User: My target is a ribbon-helix-helix domain-containing protein from Azospirillum: MQTLEKATAESTKGANIAMLMSWPMMTARTLPLPDRRARIRLETAVWDGLDAISAIEGRSIRELCGDLDASRSTGASLPSAIRNYVLDYFRKAERMQGL

My starting design is a 65-residue minibinder: MSEESKKIKRKFFRKALAFFELAQRIRAQGEGEASEEEKKEYIKLAKEFKEAHKEFIEALKKEKN

The predicted pose of the binder on its target:
């Protein structure tokens, strides 16, 4: 069987399906940070994670992102800092639950 | 918080962690390197996380009312 021909056709169809599903789905929010208006593009699920943390902690998204922007390492982007914060938040919560 | 709301919160945290662990793994290897199977798992876990998030937010609203 000529796997190359089938793989090529399947790869083309796979690429079209992935584009239709918007992988990964991204959205942008513009936040007024203390020193600038930041347009931040993140996966929709990351924004959902931030929204949940905001509700749990009683801190606005603006406040959370502003603190992350001020504290991020040199060379680390704000989107990367946000993604790391969200993951670390839920990792810490699991450890405290004793799972 | 009620016992039901605590269960919804626990489910949300578990779904969130599962999703964000997978997302980090895919980013570390390069998103263009994700297999079709990894993309399917990402989409599945993202849906489960979003559903659990919606339930959790609705539970929080009911507790405040």
């Amino acid at each position: 069987m000529q796997t190359l021909e089938k793989a090529t056709a399947e790869s083309t169809k796979g690429a079209n399906i992935a584009m239709l599903m918007s992988w990964p789905m991204m959205t942008a929010r513009t936040l007024p940070l203390p020193d600038r208006r930041a347009r931040i593009r993140l996966e929709t699920a990351v924004w959902d994670g931030l929204d949940a943390i905001s509700a749990i902690e009683g801190r606005s998204i603006r406040e959370l992102c502003g603190d992350l922007d001020a504290s991020r390492s040199t060379g680390a982007s704000l989107p990367s800092a946000i993604r790391n914060y969200v993951l670390d938040y839920f990792r810490k919560a699991e450890r405290m639950q004793g799972l | 918080m009620s016992e039901e709301s605590k269960k919804i919160k626990r489910k949300f945290f578990r779904k969130a962690l599962a999703f964000f662990e997978l997302a980090q793994r895919i980013r570390a290897q390069g998103e263009g390197e994700a297999s079709e199977e990894e993309k399917k798992e990402y989409i599945k876990l993202a849906k489960e996380f979003k559903e659990a998030h919606k339930e959790f937010i609705e539970a929080l609203k009911k507790e405040k009312n």

How does it sit?

Advisor: The binder's first helix lays F12, F13, A16 and L17 around target F90, while its F20 nestles among target A45, V46, G49, V86, L87 and F90. Binder E21 and R27 form salt bridges with target R91 and E43, respectively. Beyond a loop, the second helix runs from target W23 to I56. All structures and outcomes here are computed; none of these binders has been made or tested.

User: Is A to L at position 16, with K to Y at 39, an upgrade for binding?

Advisor: No, a large predicted downgrade. Binder Y39 trades target W23 for I17 and L20. Binder L16 still meets target F90, but binder F20 loses target G49 and F90, suggesting crowding by leucine. Neither mutation is isolated.

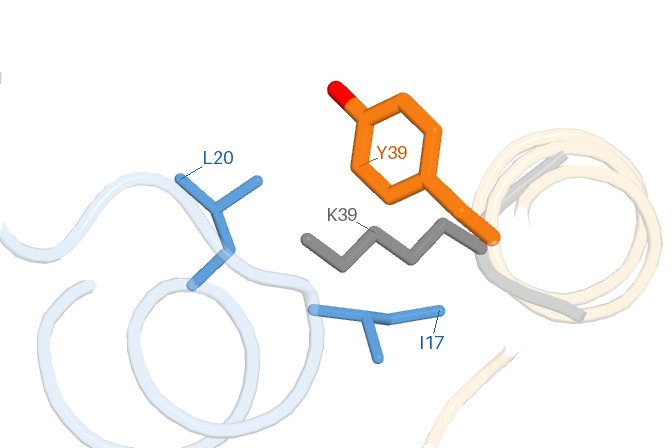
K to Y at position 39 near target I17 and L20 (blue), with the old side chain (gray) overlaid on the pose of the new (orange). Dashes in these pictures mark polar contacts in a single prediction; a bond that most other predictions lack is treated as absent in the text.

User: What should F to L at position 13, A to M at 16, E to M at 31 and H to F at 53 do to binding?

Advisor: Probably weaken it greatly. No reliable pose emerges, though disturbing binder positions 13 and 16, both against target F90, is a plausible cause.

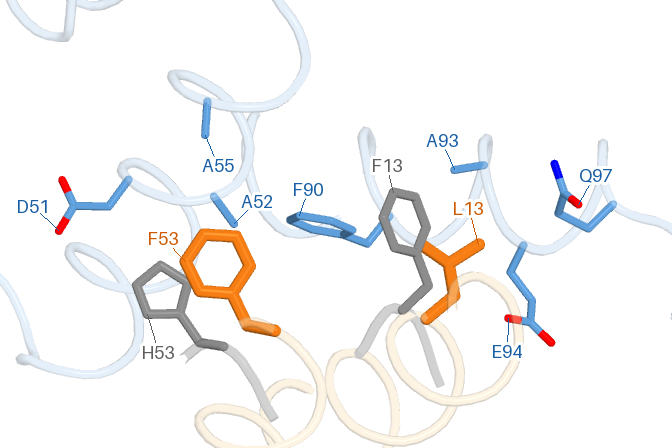
F to L at position 13 and H to F at 53, near target A52 and F90.

User: Does I to L at position 57 give the target a stronger partner?

Advisor: No, an equivalent one is predicted. Either side chain only grazes target A55 from the second helix.

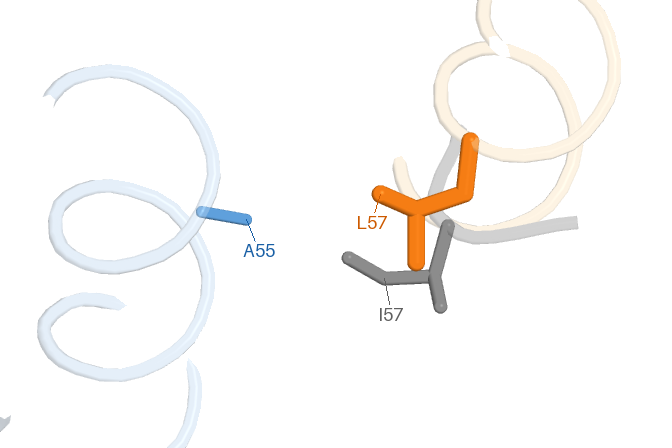
I to L at position 57, beside target A55.

User: F to W at position 56: keep or toss?

Advisor: Either; predicted binding is unaffected, so the incumbent stays. Both rings rest on target I56, and binder F13 loses target Y89 at no apparent cost.

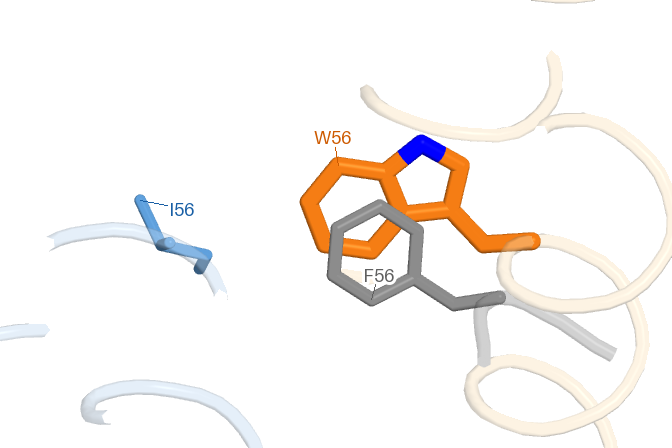
F to W at position 56, beside target I56.

User: Any benefit from L to M at position 17, F to A at 20, A to R at 34 and Y to R at 42?

Advisor: None; a major liability is predicted, with no dependable pose. Removing the binder's F20 ring probably empties a hydrophobic pocket, though the other mutations may contribute.

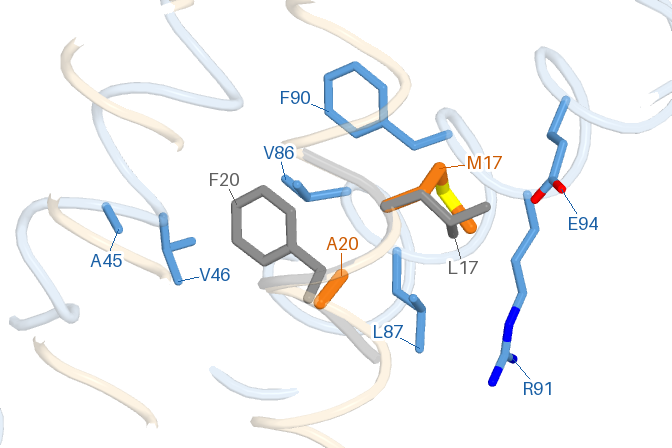
F to A at position 20 and L to M at 17, overlaid on the earlier pose near target L87 and F90.

User: Thinking about F to R at position 12, R to T at 14, E to L at 31 and K to T at 50. Worth it?

Advisor: Probably not; predicted binding falls sharply. The pose is uncertain, but arginine may poorly suit the nonpolar site of binder F12, against target A52 and F90.

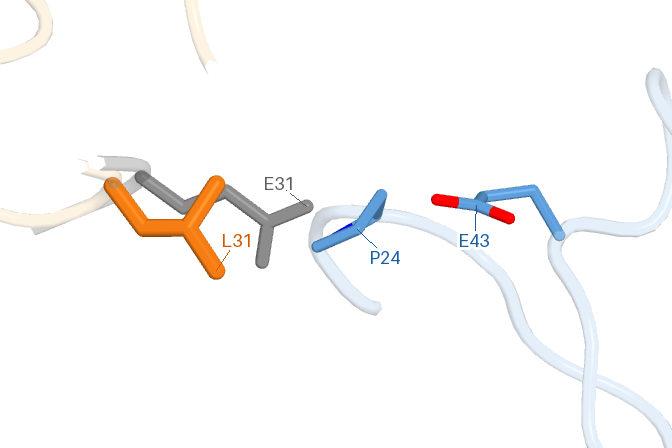
E to L at position 31, overlaid on the earlier pose near target P24 and E43.

User: Is L to V at position 17, with Q to H at 24, an upgrade?

Advisor: No, a predicted sideways move. Binder V17 retains target F90, R91 and E94, and binder H24 retains target L87. The incumbent stays.

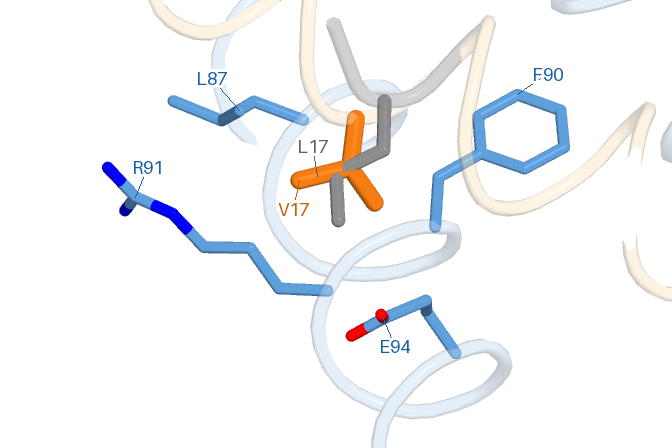
L to V at position 17, near target F90, R91 and E94.

User: What would L to M at position 17 alone do to binding?

Advisor: Probably weaken it severely. Methionine keeps target R91 and E94 but loses F90, and binder F13 loses target Y89. Since valine holds target F90, a branched side chain may fit that ring better than a long, flexible one.

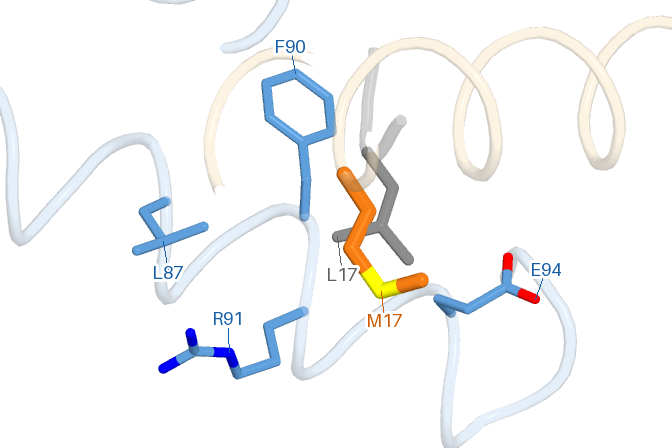
L to M at position 17, near target F90, R91 and E94.

User: Do F to L at position 13, A to F at 16, L to I at 17 and E to Q at 21 make a stronger partner?

Advisor: No, a far weaker one is predicted, without a trustworthy pose. Phenylalanine may crowd target F90, and neutral glutamine cannot keep the salt bridge to target R91.

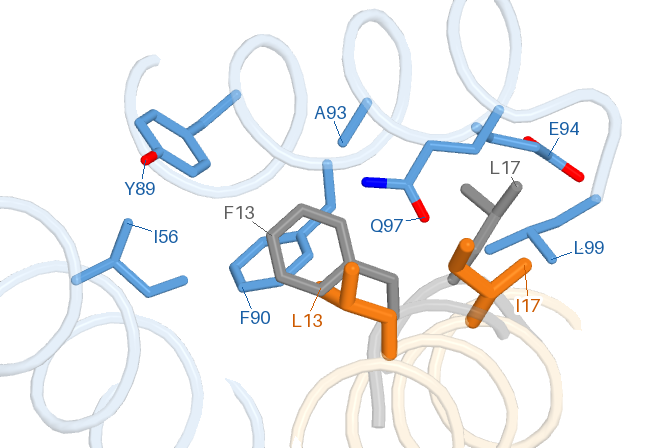
F to L at position 13 and L to I at 17, near target F90 and E94.

User: A to I at position 16 and L to R at 17: keep or toss?

Advisor: Toss; modelled binding worsens greatly. Placement is uncertain, but added bulk and charge beside target F90 could both hurt.

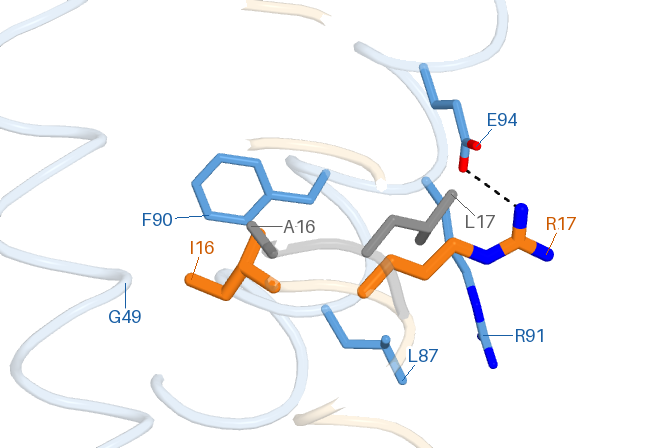
A to I at position 16 and L to R at 17, near target F90 and R91.

User: Any benefit from L to A at position 17 with F to Y at 20?

Advisor: None; it's a predicted liability. Binder A17 only brushes target F90, R91 and E94. Binder Y20 hydrogen-bonds to the backbone of target A45 but loses G49. The new bond apparently cannot repay the lost packing.

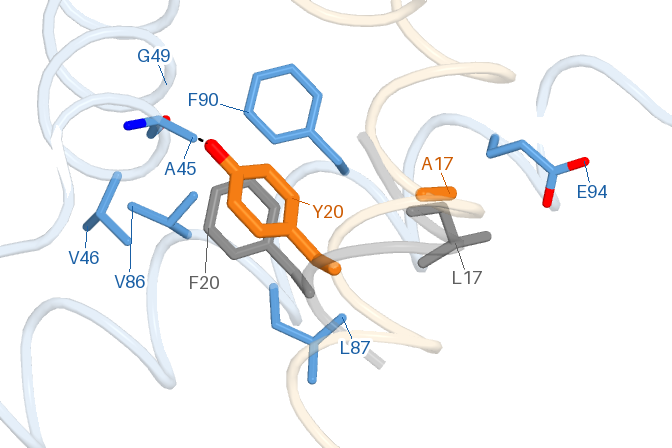
L to A at position 17 and F to Y at 20, near target A45 and F90.

User: Is R to Y at position 27 worth it?

Advisor: Probably not; predicted binding falls. Tyrosine removes a positive charge near target R83, but replaces the salt bridge to target E43 with a hydrogen bond. The charge pair seems to matter more.

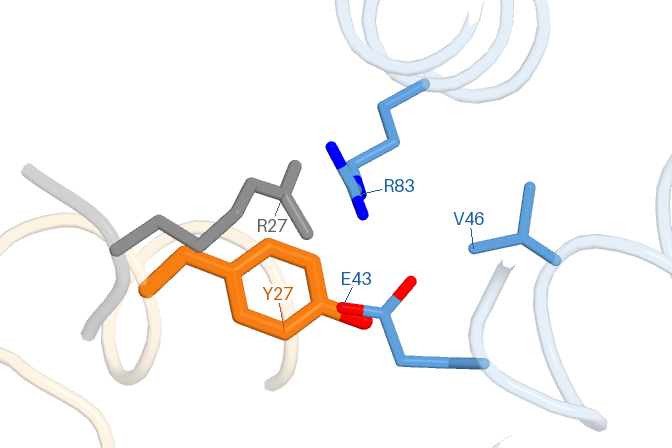
R to Y at position 27, near target E43 and R83.

User: Are F to G at position 19, R to E at 27, K to V at 50 and I to L at 57 an upgrade?

Advisor: No, a steep predicted downgrade, with no settled pose. Glutamate may repel target E43, while glycine removes a ring from target A45 and may loosen the binder's helix.

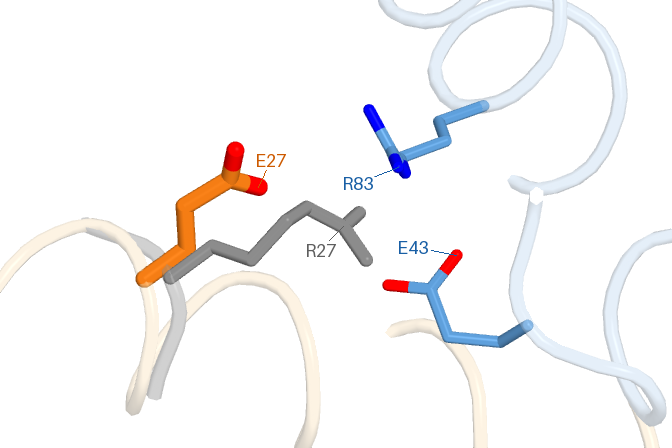
R to E at position 27, overlaid on the earlier pose near target E43 and R83.

User: What do you expect from F to L at position 12, E to Y at 21, Y to E at 42 and I to V at 57?

Advisor: Probably much weaker binding. No reliable pose shows why, but the mutations remove the charge paired with target R91 and rings touching target F90 and W23.

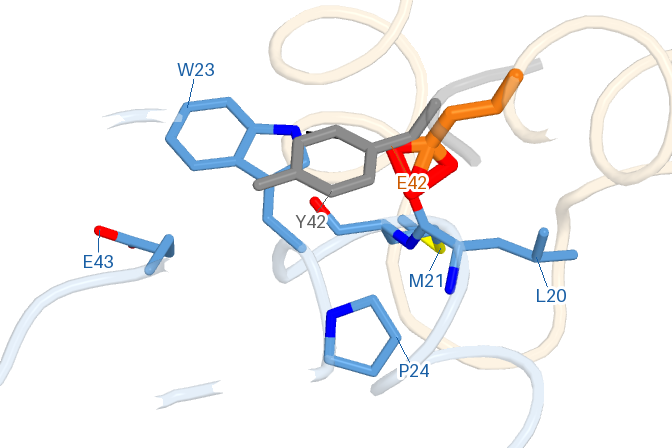
Y to E at position 42, near target W23 and E43.

User: Do Q to F at position 24, Y to K at 42, F to L at 49 and K to R at 50 make a stronger partner?

Advisor: No, a much weaker one is predicted. The pose is unresolved; losing second-helix rings against target W23, A45 and D48 may contribute.

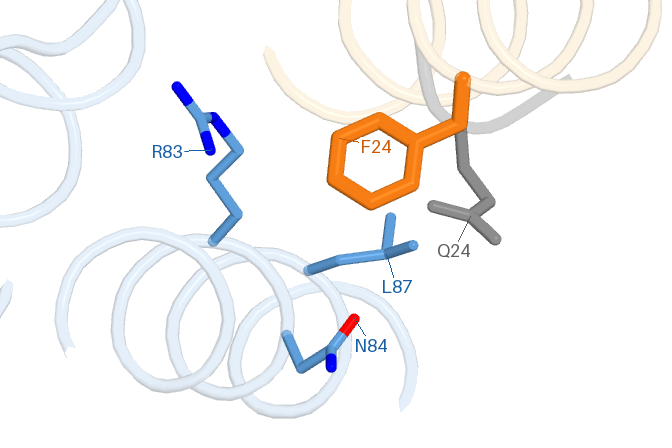
Q to F at position 24, near target R83, N84 and L87.

User: F to I at position 13 and A to F at 34: keep or toss?

Advisor: Keep; predicted binding improves, making this the incumbent. Binder I13 holds target F90 and A93, exchanging I56 and Y89 for E94 and Q97. In the binder's loop, A34 only skims target W23, whereas F34 lies against target I17 and L20. Binder R10 also reaches target Q97. Either mutation could explain the gain.

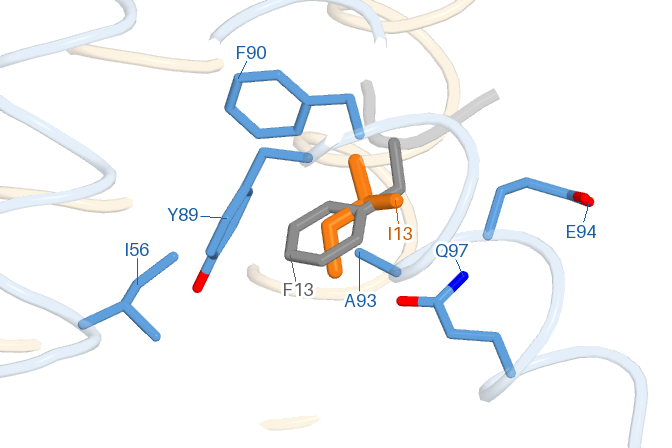
F to I at position 13, near target F90, A93, E94 and Q97.

User: Any benefit from F to A at position 34 with H to F at 53?

Advisor: No predicted benefit or harm, so the incumbent stays. Binder A34 lets go of target I17 and L20, and binder F53 swaps histidine's packing and backbone hydrogen bond at target D48 for contact with A52. The pose shifts, bringing binder I26 and Y42 onto target W23, perhaps compensating.

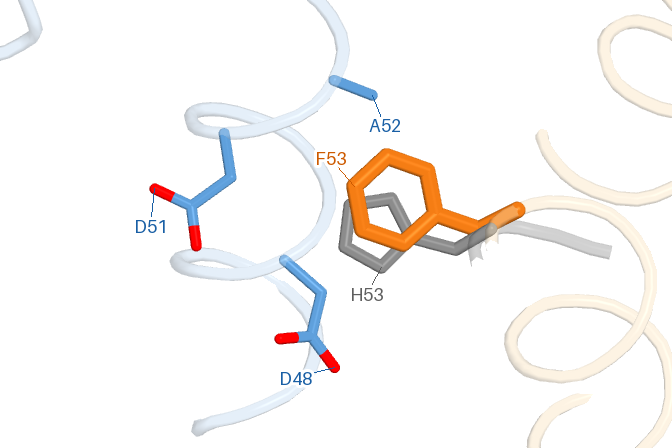
H to F at position 53, near target D48, D51 and A52.

User: Thinking about Y to F at position 42. Worth it?

Advisor: Probably, yes; a gain is predicted, and this becomes the incumbent. The ring moves from target P24 to L20 and W23, suggesting it suits this nonpolar patch better without its hydroxyl. Binder K9 gains target I56, while binder F34 loses target I17.

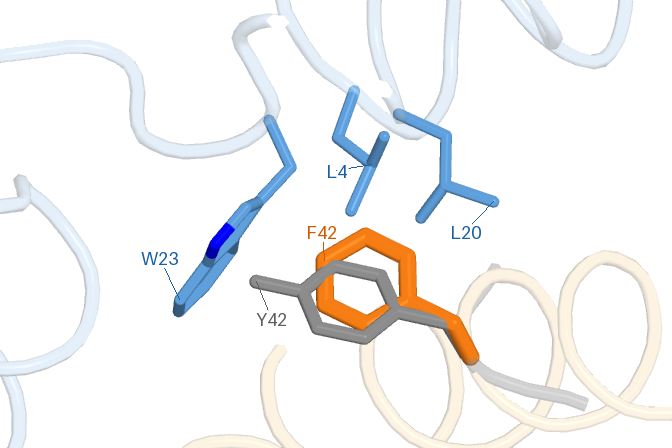
Y to F at position 42 near target L20 and W23, with the old binder overlaid on the new pose.

User: Are Q to H at position 24, A to L at 46, H to F at 53 and L to V at 60 an upgrade?

Advisor: Yes, a predicted upgrade, and all are kept. Binder H24 stays on target L87, while binder L46 and V60 make only glancing contact. Binder F53 gives up the hydrogen bond but covers target D48, D51 and A52. As the pose shifts, binder K50 meets target A45, hydrogen-bonds to T44 and forms a salt bridge with D48. This step isolates no single cause.

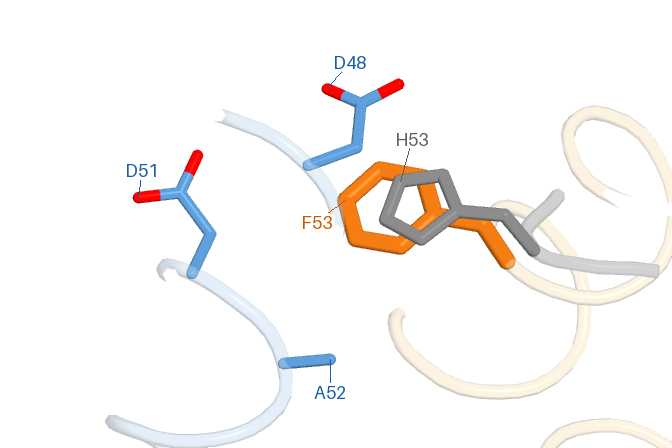
H to F at position 53, beside target D48, D51 and A52.

User: Which design is best overall?

Advisor: This incumbent, predicted to bind far better than the start: MSEESKKIKRKFIRKALAFFELAHRIRAQGEGEFSEEEKKEFIKLLKEFKEAFKEFIEAVKKEKN

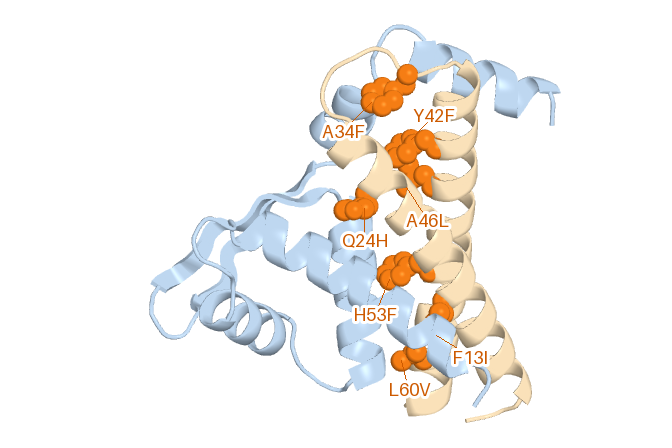
The final complex, with the target pale blue, the binder pale orange and mutated side chains as orange spheres.

User: What does this target want from a binder?

Advisor: The predictions favor a snug hydrophobic face around target F90: binder F12 and F20, small A16, and branched residues at 13 and 17. They favor binder E21, R27 and K50 opposite target R91, E43 and D48, respectively. Phenylalanine at binder position 42 suits the nonpolar patch, ending up against target I17 and M21. Binder I13, F34 and F53 belong to improvements, but their individual worth is unresolved.

The predictions disfavor methionine at binder position 17 and losing the positive charge at 27. Enlarging 16, replacing F20, or putting charge at 12 or 42 also looks risky, though that evidence comes only from combined mutations.